# Mutational analysis of a minibinder against a Pseudoalteromonas GCN5 family acetyltransferase

Target acetyltransferase (possibly a single domain): MYSIKQGELKDIAIIEAQIPEFSSPKKLVDIRERLAQSHFLLLISFYHDEPIGYKLGYALSDDIFYSWLGAVLPAHRGHGLAQKMLNAQEAWVKQHHYQRIQVKTMNRFRAMLSMLIKNNYHIIDIEKAISSLDVKIRFEKALEYK

Starting 72-residue minibinder: QEEERAERSLKRLRERLSGLLDAGLIASFRVRFRNGNFTIYISINDVSPEATEAVLERLVEALDAAVAEFKQ

A model of the two together, with the target as the first chain:
């Protein structure tokens, strides 16, 4: 019913256009510029043939992979897709010999915080703009190798 | 006048952040002013997975209180 596989950047635009929380969706040109020549992974969740979620990350360095963007359409939340994409990302990152994954999120995204903590990510940095109600949190997970 | 008030507020903010540093809750802090806004950057010591949620809760509470005081 649901499947997760590597996908194309255009699938991100399809998904983000359907998410009401995104007041300023990123344009594909801006995504391509950010990725530049970095090694990256784009995972897409499909419901049948329809893209309904994604998780995008890229190499910050030879040792650190950064989980940059992700979303699941509201109608498809609650089916464990975020966790499944996290698992797939971690497996891919291990296979490509990175040492750490970093993720940045906000305190108001409670489900994401809970998922990261449950999956043994730890806080390394906090950023608080005085004018903002949000607290930005950077998490890191050191990857285990056999 | 406005500048002096901001300086006094910033001094109080740094004093509260220094208290967190002295208590060992944070590893370091920095406050920057950019585009009319102050931003607090905090580095965290290693925290066990079991303690992460509690440490985050304490930090957010302390930051919210410091920011509330800063805005007075």
């Amino acid at each position: 019913m649901y499947s997760i596989k590597q996908g194309e950047l255009k699938d991100i635009a399809i998904i983000e256009a359907q998410i009401p929380e995104f007041s300023s969706p990123k344009k594909l040109v801006d995504i391509r510029e950010r990725l530049a020549q970095s090694h990256f992974l784009l995972l897409i969740s499909f419901y049948h043939d329809e893209p309904i979620g994604y998780k995008l990350g890229y190499a910050l360095s030879d040792d650190i992979f950064y989980s940059w963007l992700g979303a699941v359409l509201p109608a498809h939340r609650g089916h464990g897709l975020a966790q499944k994409m996290l698992n797939a990302q971690e497996a891919w990152v291990k296979q490509h010999h990175y040492q750490r994954i970093q993720v940045k999120t906000m305190n108001r995204f409670r489900a994401m915080l809970s998922m990261l903590i449950k999956n043994n990510y730890h806080i390394i940095d906090i950023e608080k703009a005085i004018s903002s109600l949000d607290v930005k949190i950077r998490f890191e997970k050191a990857l285990e190798y056999k | 006048q406005e500048e002096e008030r901001a300086e006094r507020s910033l001094k109080r903010l740094r004093e509260r952040l220094s208290g967190l540093l002295d208590a060992g809750l944070i590893a370091s802090f920095r406050v920057r002013f950019r585009n009319g806004n102050f931003t607090i950057y905090i580095s965290i010591n290693d925290v066990s997975p079991e303690a992460t949620e509690a440490v985050l809760e304490r930090l957010v509470e302390a930051l919210d209180a410091a920011v509330a005081e800063f805005k007075q």

The site centered on a target strand running through Ile124, Ile126 and Lys128 into a loop bearing Ile130. The binder's second strand paired with this segment through backbone hydrogen bonds, while its second helix covered neighboring hydrophobic side chains, including target Leu113, Ile117, Ile123 and Ile137. All structures and outcomes described here were predicted by a model, and none was measured. Each mutant was made from, and compared with, the running best, initially the starting design.

## I40H and V67F

Binder Ile40, in the second strand, paired with the backbone of target Lys128 and touched Ile130; Val67, in the second helix, contacted the same residues. The predicted effect was strongly negative, and the mutant was discarded. No reliable complex emerged. A polar imidazole and a bulky phenyl ring may have disrupted the packing between strand and helix, although their effects were not separated.

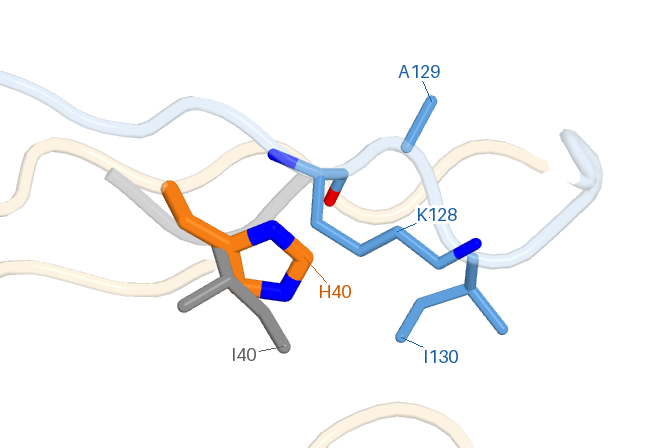
I40H overlaid on the earlier pose near target Lys128, Ala129 and Ile130, with the old side chain gray, the new one orange and target residues blue. Here and below, any dashes link polar atoms that lie close in one sampled model; some don't hold up in repeat predictions, and the text doesn't count them.

## Y41R

Tyr41, in the binder's second strand, rested against target Glu127. Arginine left predicted binding about unchanged and was not retained. Arg41 lay near the like charge of target Arg138, and binder Ile44 lost its pairing with target Ile124. A new salt bridge from binder Asp64 to target Lys128 may have offset these costs.

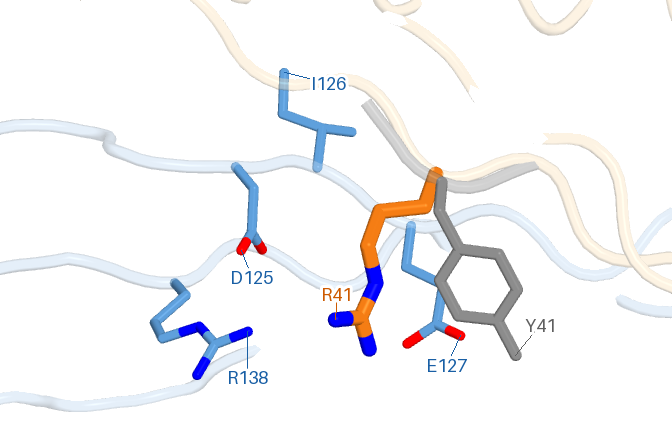
Y41R with target Asp125, Ile126, Glu127 and Arg138.

## L13D

Leu13, in the binder's first helix, only grazed target Ile130. The calculation heavily disfavored aspartate, which was rejected. Asp13 was equally peripheral, but binder Val67 and Lys71 lost their contacts with Ile130. A charge at this hydrophobic position plausibly disturbed the fold supporting the second helix.

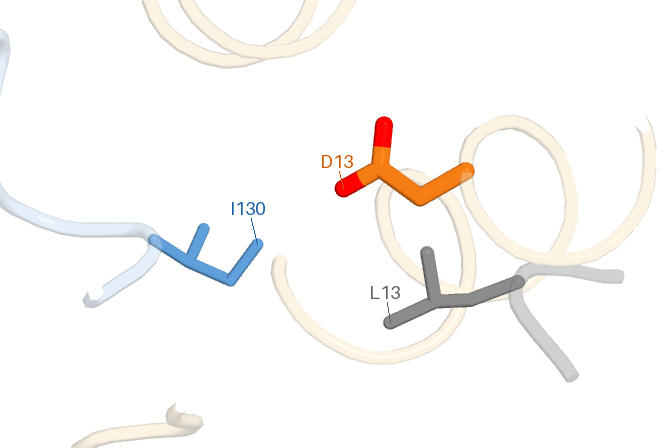
L13D with target Ile130.

## K11E

Binder Lys11, also in the first helix, had no persistent target contact. The charge reversal was predicted to be tolerated but was not kept. Glu11 likewise stayed clear of the target, probably explaining why its charge mattered little.

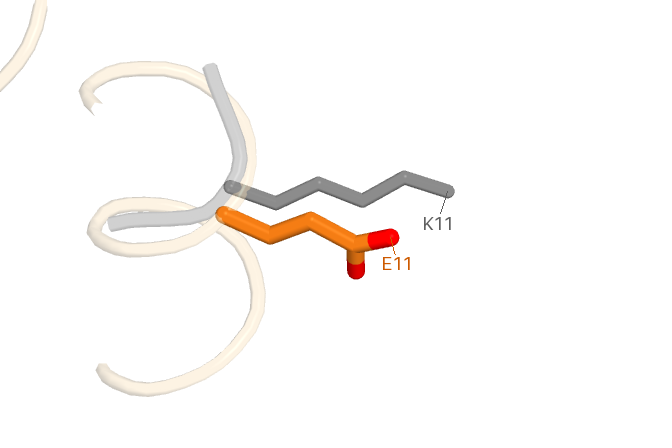
K11E, with no target residue near enough to draw.

## Q1S

Gln1, at the binder's N terminus, did not engage the target. The predicted effect of serine was neutral, and the running best stood. Ser1 made no lasting contact either, consistent with a terminus outside the interface.

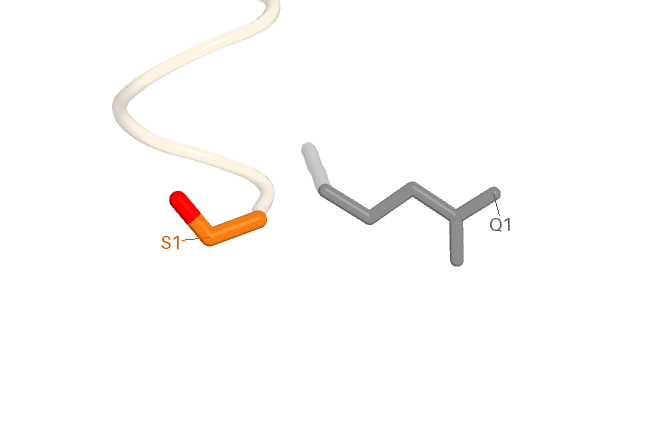
Q1S, with no target residue within drawing range.

## F38V

Binder Phe38, in the second strand, met target Ile130 through both a backbone hydrogen bond and packing. Predicted binding was essentially unchanged, so phenylalanine stayed. Val38 preserved both interactions, suggesting that the aromatic ring was dispensable.

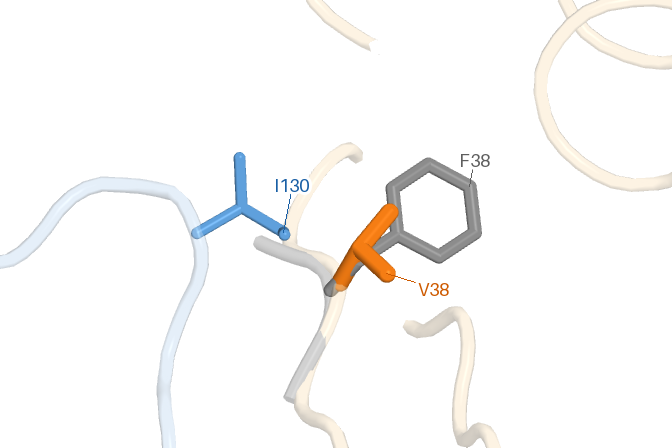
F38V with target Ile130.

## F38E

The same Phe38, lying against target Ile130, was next replaced by an acidic residue. Glutamate was computed to be neutral and was not adopted. Glu38 kept the hydrogen bond and packing, while binder Asp64 gained a salt bridge to target Lys128. Position 38 appeared to contribute mainly through its backbone.

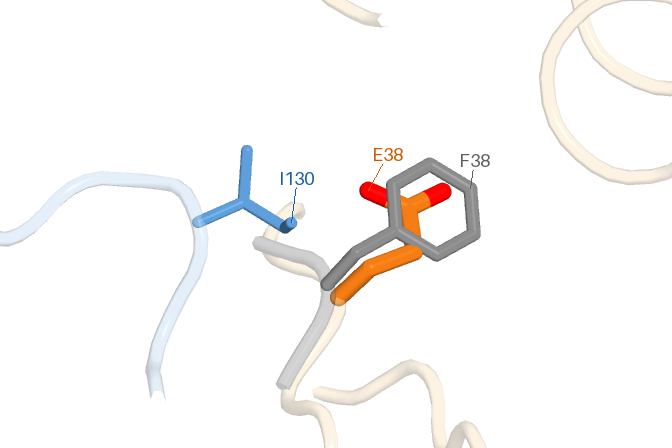
F38E with target Ile130.

## L59I

Leu59, in the binder's second helix, sat against target Ile126. Its isomer was predicted to be advantageous, and this mutant became the running best. Ile59 still contacted Ile126; binder Glu53 gained a hydrogen bond to target Ser114, while binder Ile44 lost its pairing and packing with target Ile124. The β-branched side chain may have adjusted how the helix sat, but these mixed changes did not clearly explain the gain.

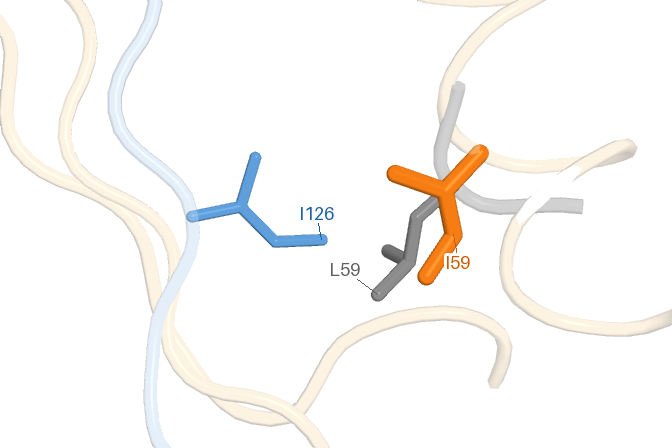
L59I with target Ile126.

## I40W and I42F

Binder Ile40 and Ile42 paired with the backbones of target Lys128 and Ile126, respectively, and Ile40 also touched Ile130. The aromatic pair was computed to be highly unfavorable and was dropped. Trp40 merely brushed Ile126 and Phe42 leaned on it, with neither keeping its backbone hydrogen bond. Binder Phe38 also lost its bond to target Ile130, suggesting that the added bulk pried the strands apart.

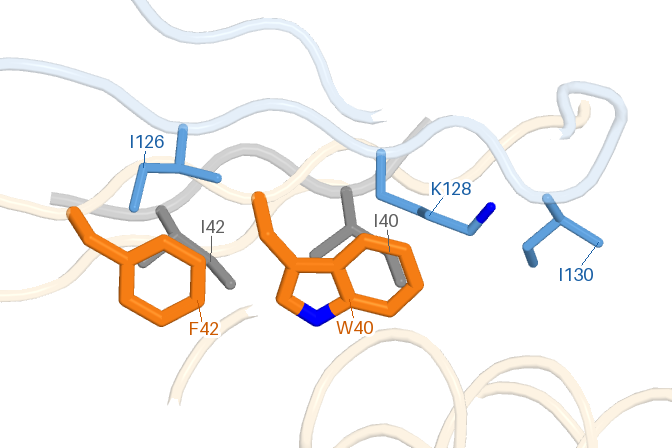
I40W and I42F with target Ile126, Lys128 and Ile130.

## I44L, D64E and V67A

In the running best, binder strand residue Ile44 touched target Ile123. On the second helix, Asp64 formed a salt bridge with target Lys128, and Val67 contacted Lys128 and Ile130. The calculation neither favored nor disfavored the mutant, which was set aside. Leu44 reached Ile123 and Ile126, Glu64 lost the bridge and only skimmed target Leu133, and Ala67 kept just Ile130. New packing, including binder Leu63 against Lys128, may have balanced the losses.

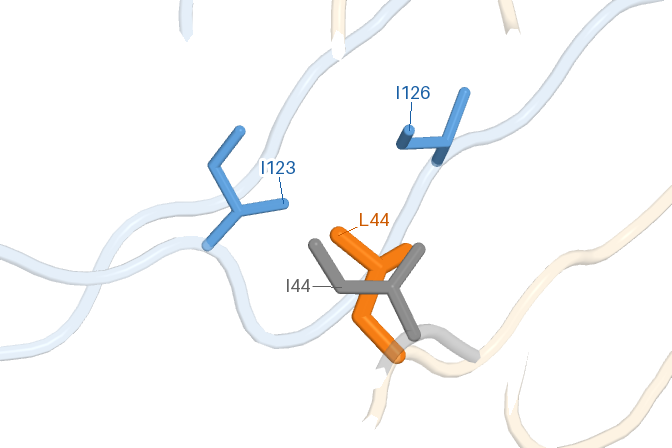
I44L with target Ile123 and Ile126.

## I40D, I44M and T52L

Binder Ile40 engaged target Lys128 and Ile130, Ile44 touched target Ile123, and Thr52, in the second helix, met target Ile117 and Ile123. The combination was predicted to be severely damaging and was not carried forward. The binder could not be placed with confidence. A carboxylate in the hydrophobic surroundings of position 40 was a plausible cause, though the other mutations could have contributed.

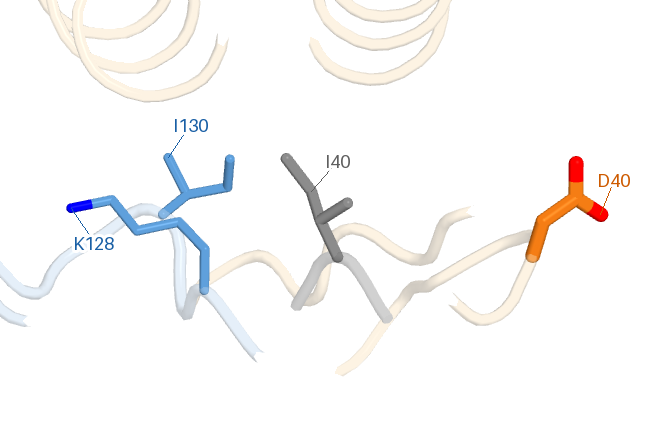
I40D overlaid on the earlier pose, with target Lys128 and Ile130.

## L56K, I59L and L63Y

Along the binder's second helix, Leu56 contacted target Leu113, Ile123 and Ile137, Ile59 met Ile126, and Leu63 lightly touched Ile126 and Lys128. Predicted binding was greatly reduced, and the running best was kept. No dependable binding geometry was found. Burying lysine in a hydrophobic patch was probably costly, but the mutant also reversed the favorable L59I and enlarged position 63.

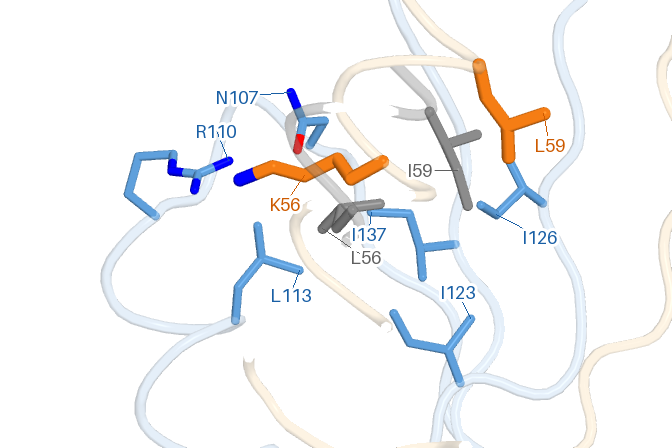
L56K and I59L overlaid on the earlier pose, with target Asn107, Arg110, Leu113, Ile123, Ile126 and Ile137.

## R34E, N37I and E53D

Binder Arg34, in the first strand, grazed target Glu127, and Asn37, in the second, hydrogen-bonded to target Ser131. Binder Glu53 bonded to target Ser114 and lay against Ile117. The predicted effect was sharply negative, and the mutant was abandoned. Its position on the target was uncertain. Repulsion between Glu34 and Glu127, loss of the asparagine's hydrogen bonds and the shorter reach of Asp53 were all possible causes.

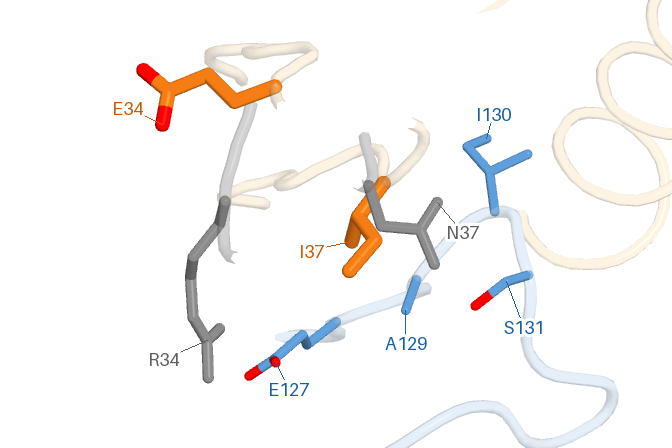
N37I and R34E overlaid on the earlier pose, with target Glu127, Ala129, Ile130 and Ser131.

## F38M, L63I and F70Y

Binder Phe38 and the second-helix residue Phe70 both contacted target Ile130, while Leu63 lay at the fringe of target Ile126 and Lys128. These mutations were predicted to be tolerated, without displacing the running best. Met38 and Tyr70 kept the Ile130 contacts and Ile63 settled against Lys128, although binder Asn37 lost a hydrogen bond to target Ser131. Largely conserved packing probably accounted for the similar result.

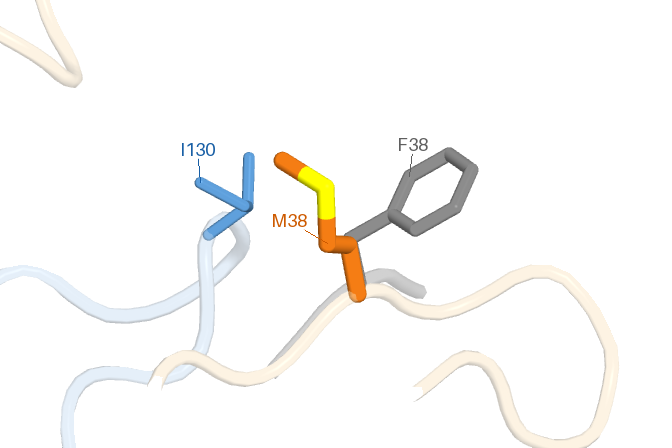
F38M with target Ile130.

## F38Y, S43G and L56I

Binder Phe38 paired with target Ile130, Ser43 on the same strand brushed target Ile124, and Leu56 touched target Leu113, Ile123 and Ile137. With predicted binding about unchanged, none of the mutations was retained. Tyr38 and Gly43 made the same contacts as before, whereas Ile56 lost Leu113. Broader packing of binder Ile44, against target Ile124, Asp125 and Ile126, may have compensated.

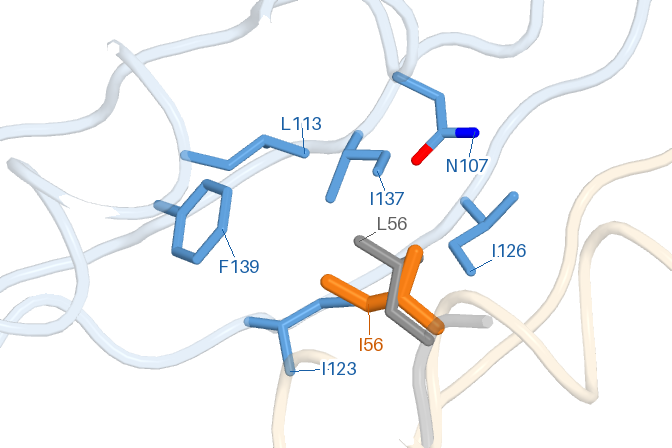
L56I with target Asn107, Leu113, Ile123, Ile126, Ile137 and Phe139.

## Y41R and I42V

Binder Tyr41 lay against target Glu127, and Ile42 paired with the backbone of target Ile126. The calculation favored the double mutant, making it the running best. Arg41 formed a salt bridge with target Asp125, Val42 now paired with target Ile124, and binder Gly36 replaced Phe38 as the backbone partner of Ile130. The strand had thus slipped in register by two residues. Because Y41R alone had been neutral in the starting design, any benefit of arginine probably depended on this new pose; I42V was never tested alone.

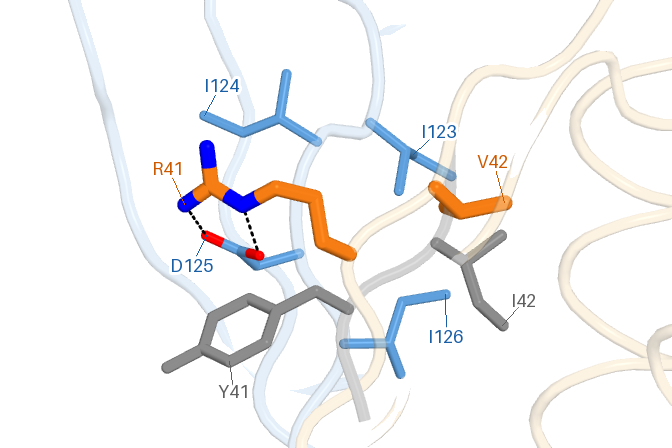
I42V and Y41R, with the old binder overlaid on the new pose, beside target Ile123, Ile124, Asp125 and Ile126.

## I44Q, V55I and V60Y

Binder Ile44 touched target Ile123; in the second helix, Val55 had no stable contact and Val60 met target Val135. Predicted binding was improved, and the mutant took over as the running best. Gln44 lay against target His122 and made backbone-mediated hydrogen bonds with His122 and Ile123. Ile55 reached Ile123, and Tyr60 spanned target Asn107 and Val135. Extended hydrogen bonding and fuller packing together seemed to outweigh the losses, which included the salt bridge from binder Arg41.

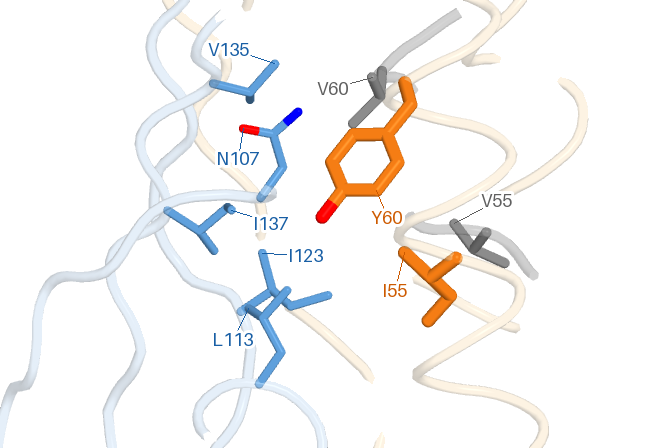
V60Y and V55I with target Asn107, Leu113, Ile123, Val135 and Ile137.

## E53P, L63H and K71Q

In the binder's second helix, Glu53 contacted target Ile117, Leu63 met target Lys128 and Val135, and Lys71 only just reached Ile130. This set was computed to be very unfavorable and was rejected. No credible complex was obtained. Proline, which lacks a backbone amide hydrogen, may have distorted the helix, and histidine may have suited the nonpolar contacts poorly; no single cause was isolated.

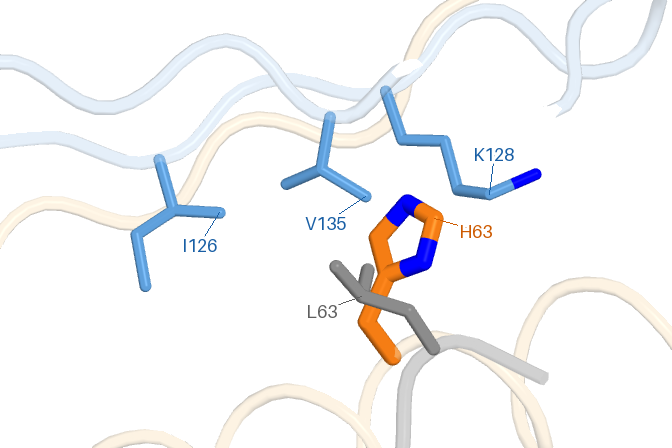
L63H with target Ile126, Lys128 and Val135.

## The design combining Y41R, I42V, I44Q, V55I, L59I and V60Y

Best design overall: QEEERAERSLKRLRERLSGLLDAGLIASFRVRFRNGNFTIRVSQNDVSPEATEAILERIYEALDAAVAEFKQ

Predicted binding was greatly improved over the starting design, and the interface was modelled with confidence.

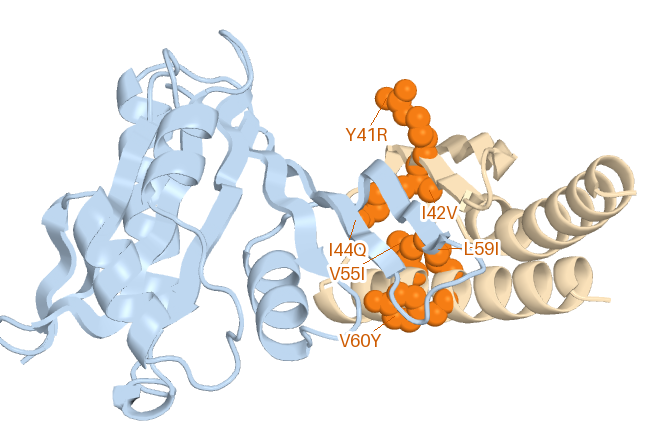
The final complex, with the target pale blue, the binder pale orange and side chains that differ from the start as orange spheres.

The predictions favored a binder strand paired along the target's backbone, with binder Gly36, Phe38, Ile40 and Val42 opposite target Ile130, Lys128, Ile126 and Ile124, and polar Gln44 extending the hydrogen bonding to target His122 and Ile123. Compact aliphatic side chains suited positions 40 and 42. Position 38 accepted varied chemistry, though it was probed only before the register shift.

On the second helix, the predictions favored a largely hydrophobic face: binder Thr52, Ile55 and Leu56 around target Ile123, Ile59 on target Ile126, Tyr60 and Leu63 over target Val135, and Val67 and Phe70 against target Ile130. Only the preference for isoleucine at 59 was isolated as a gain. The calculations argued against aspartate at binder position 13 and, from combined mutants only, against polar or bulky residues at 40, aromatic bulk at 42, lysine at 56, polar rings at 63, proline or aspartate at 53, and R34E with N37I.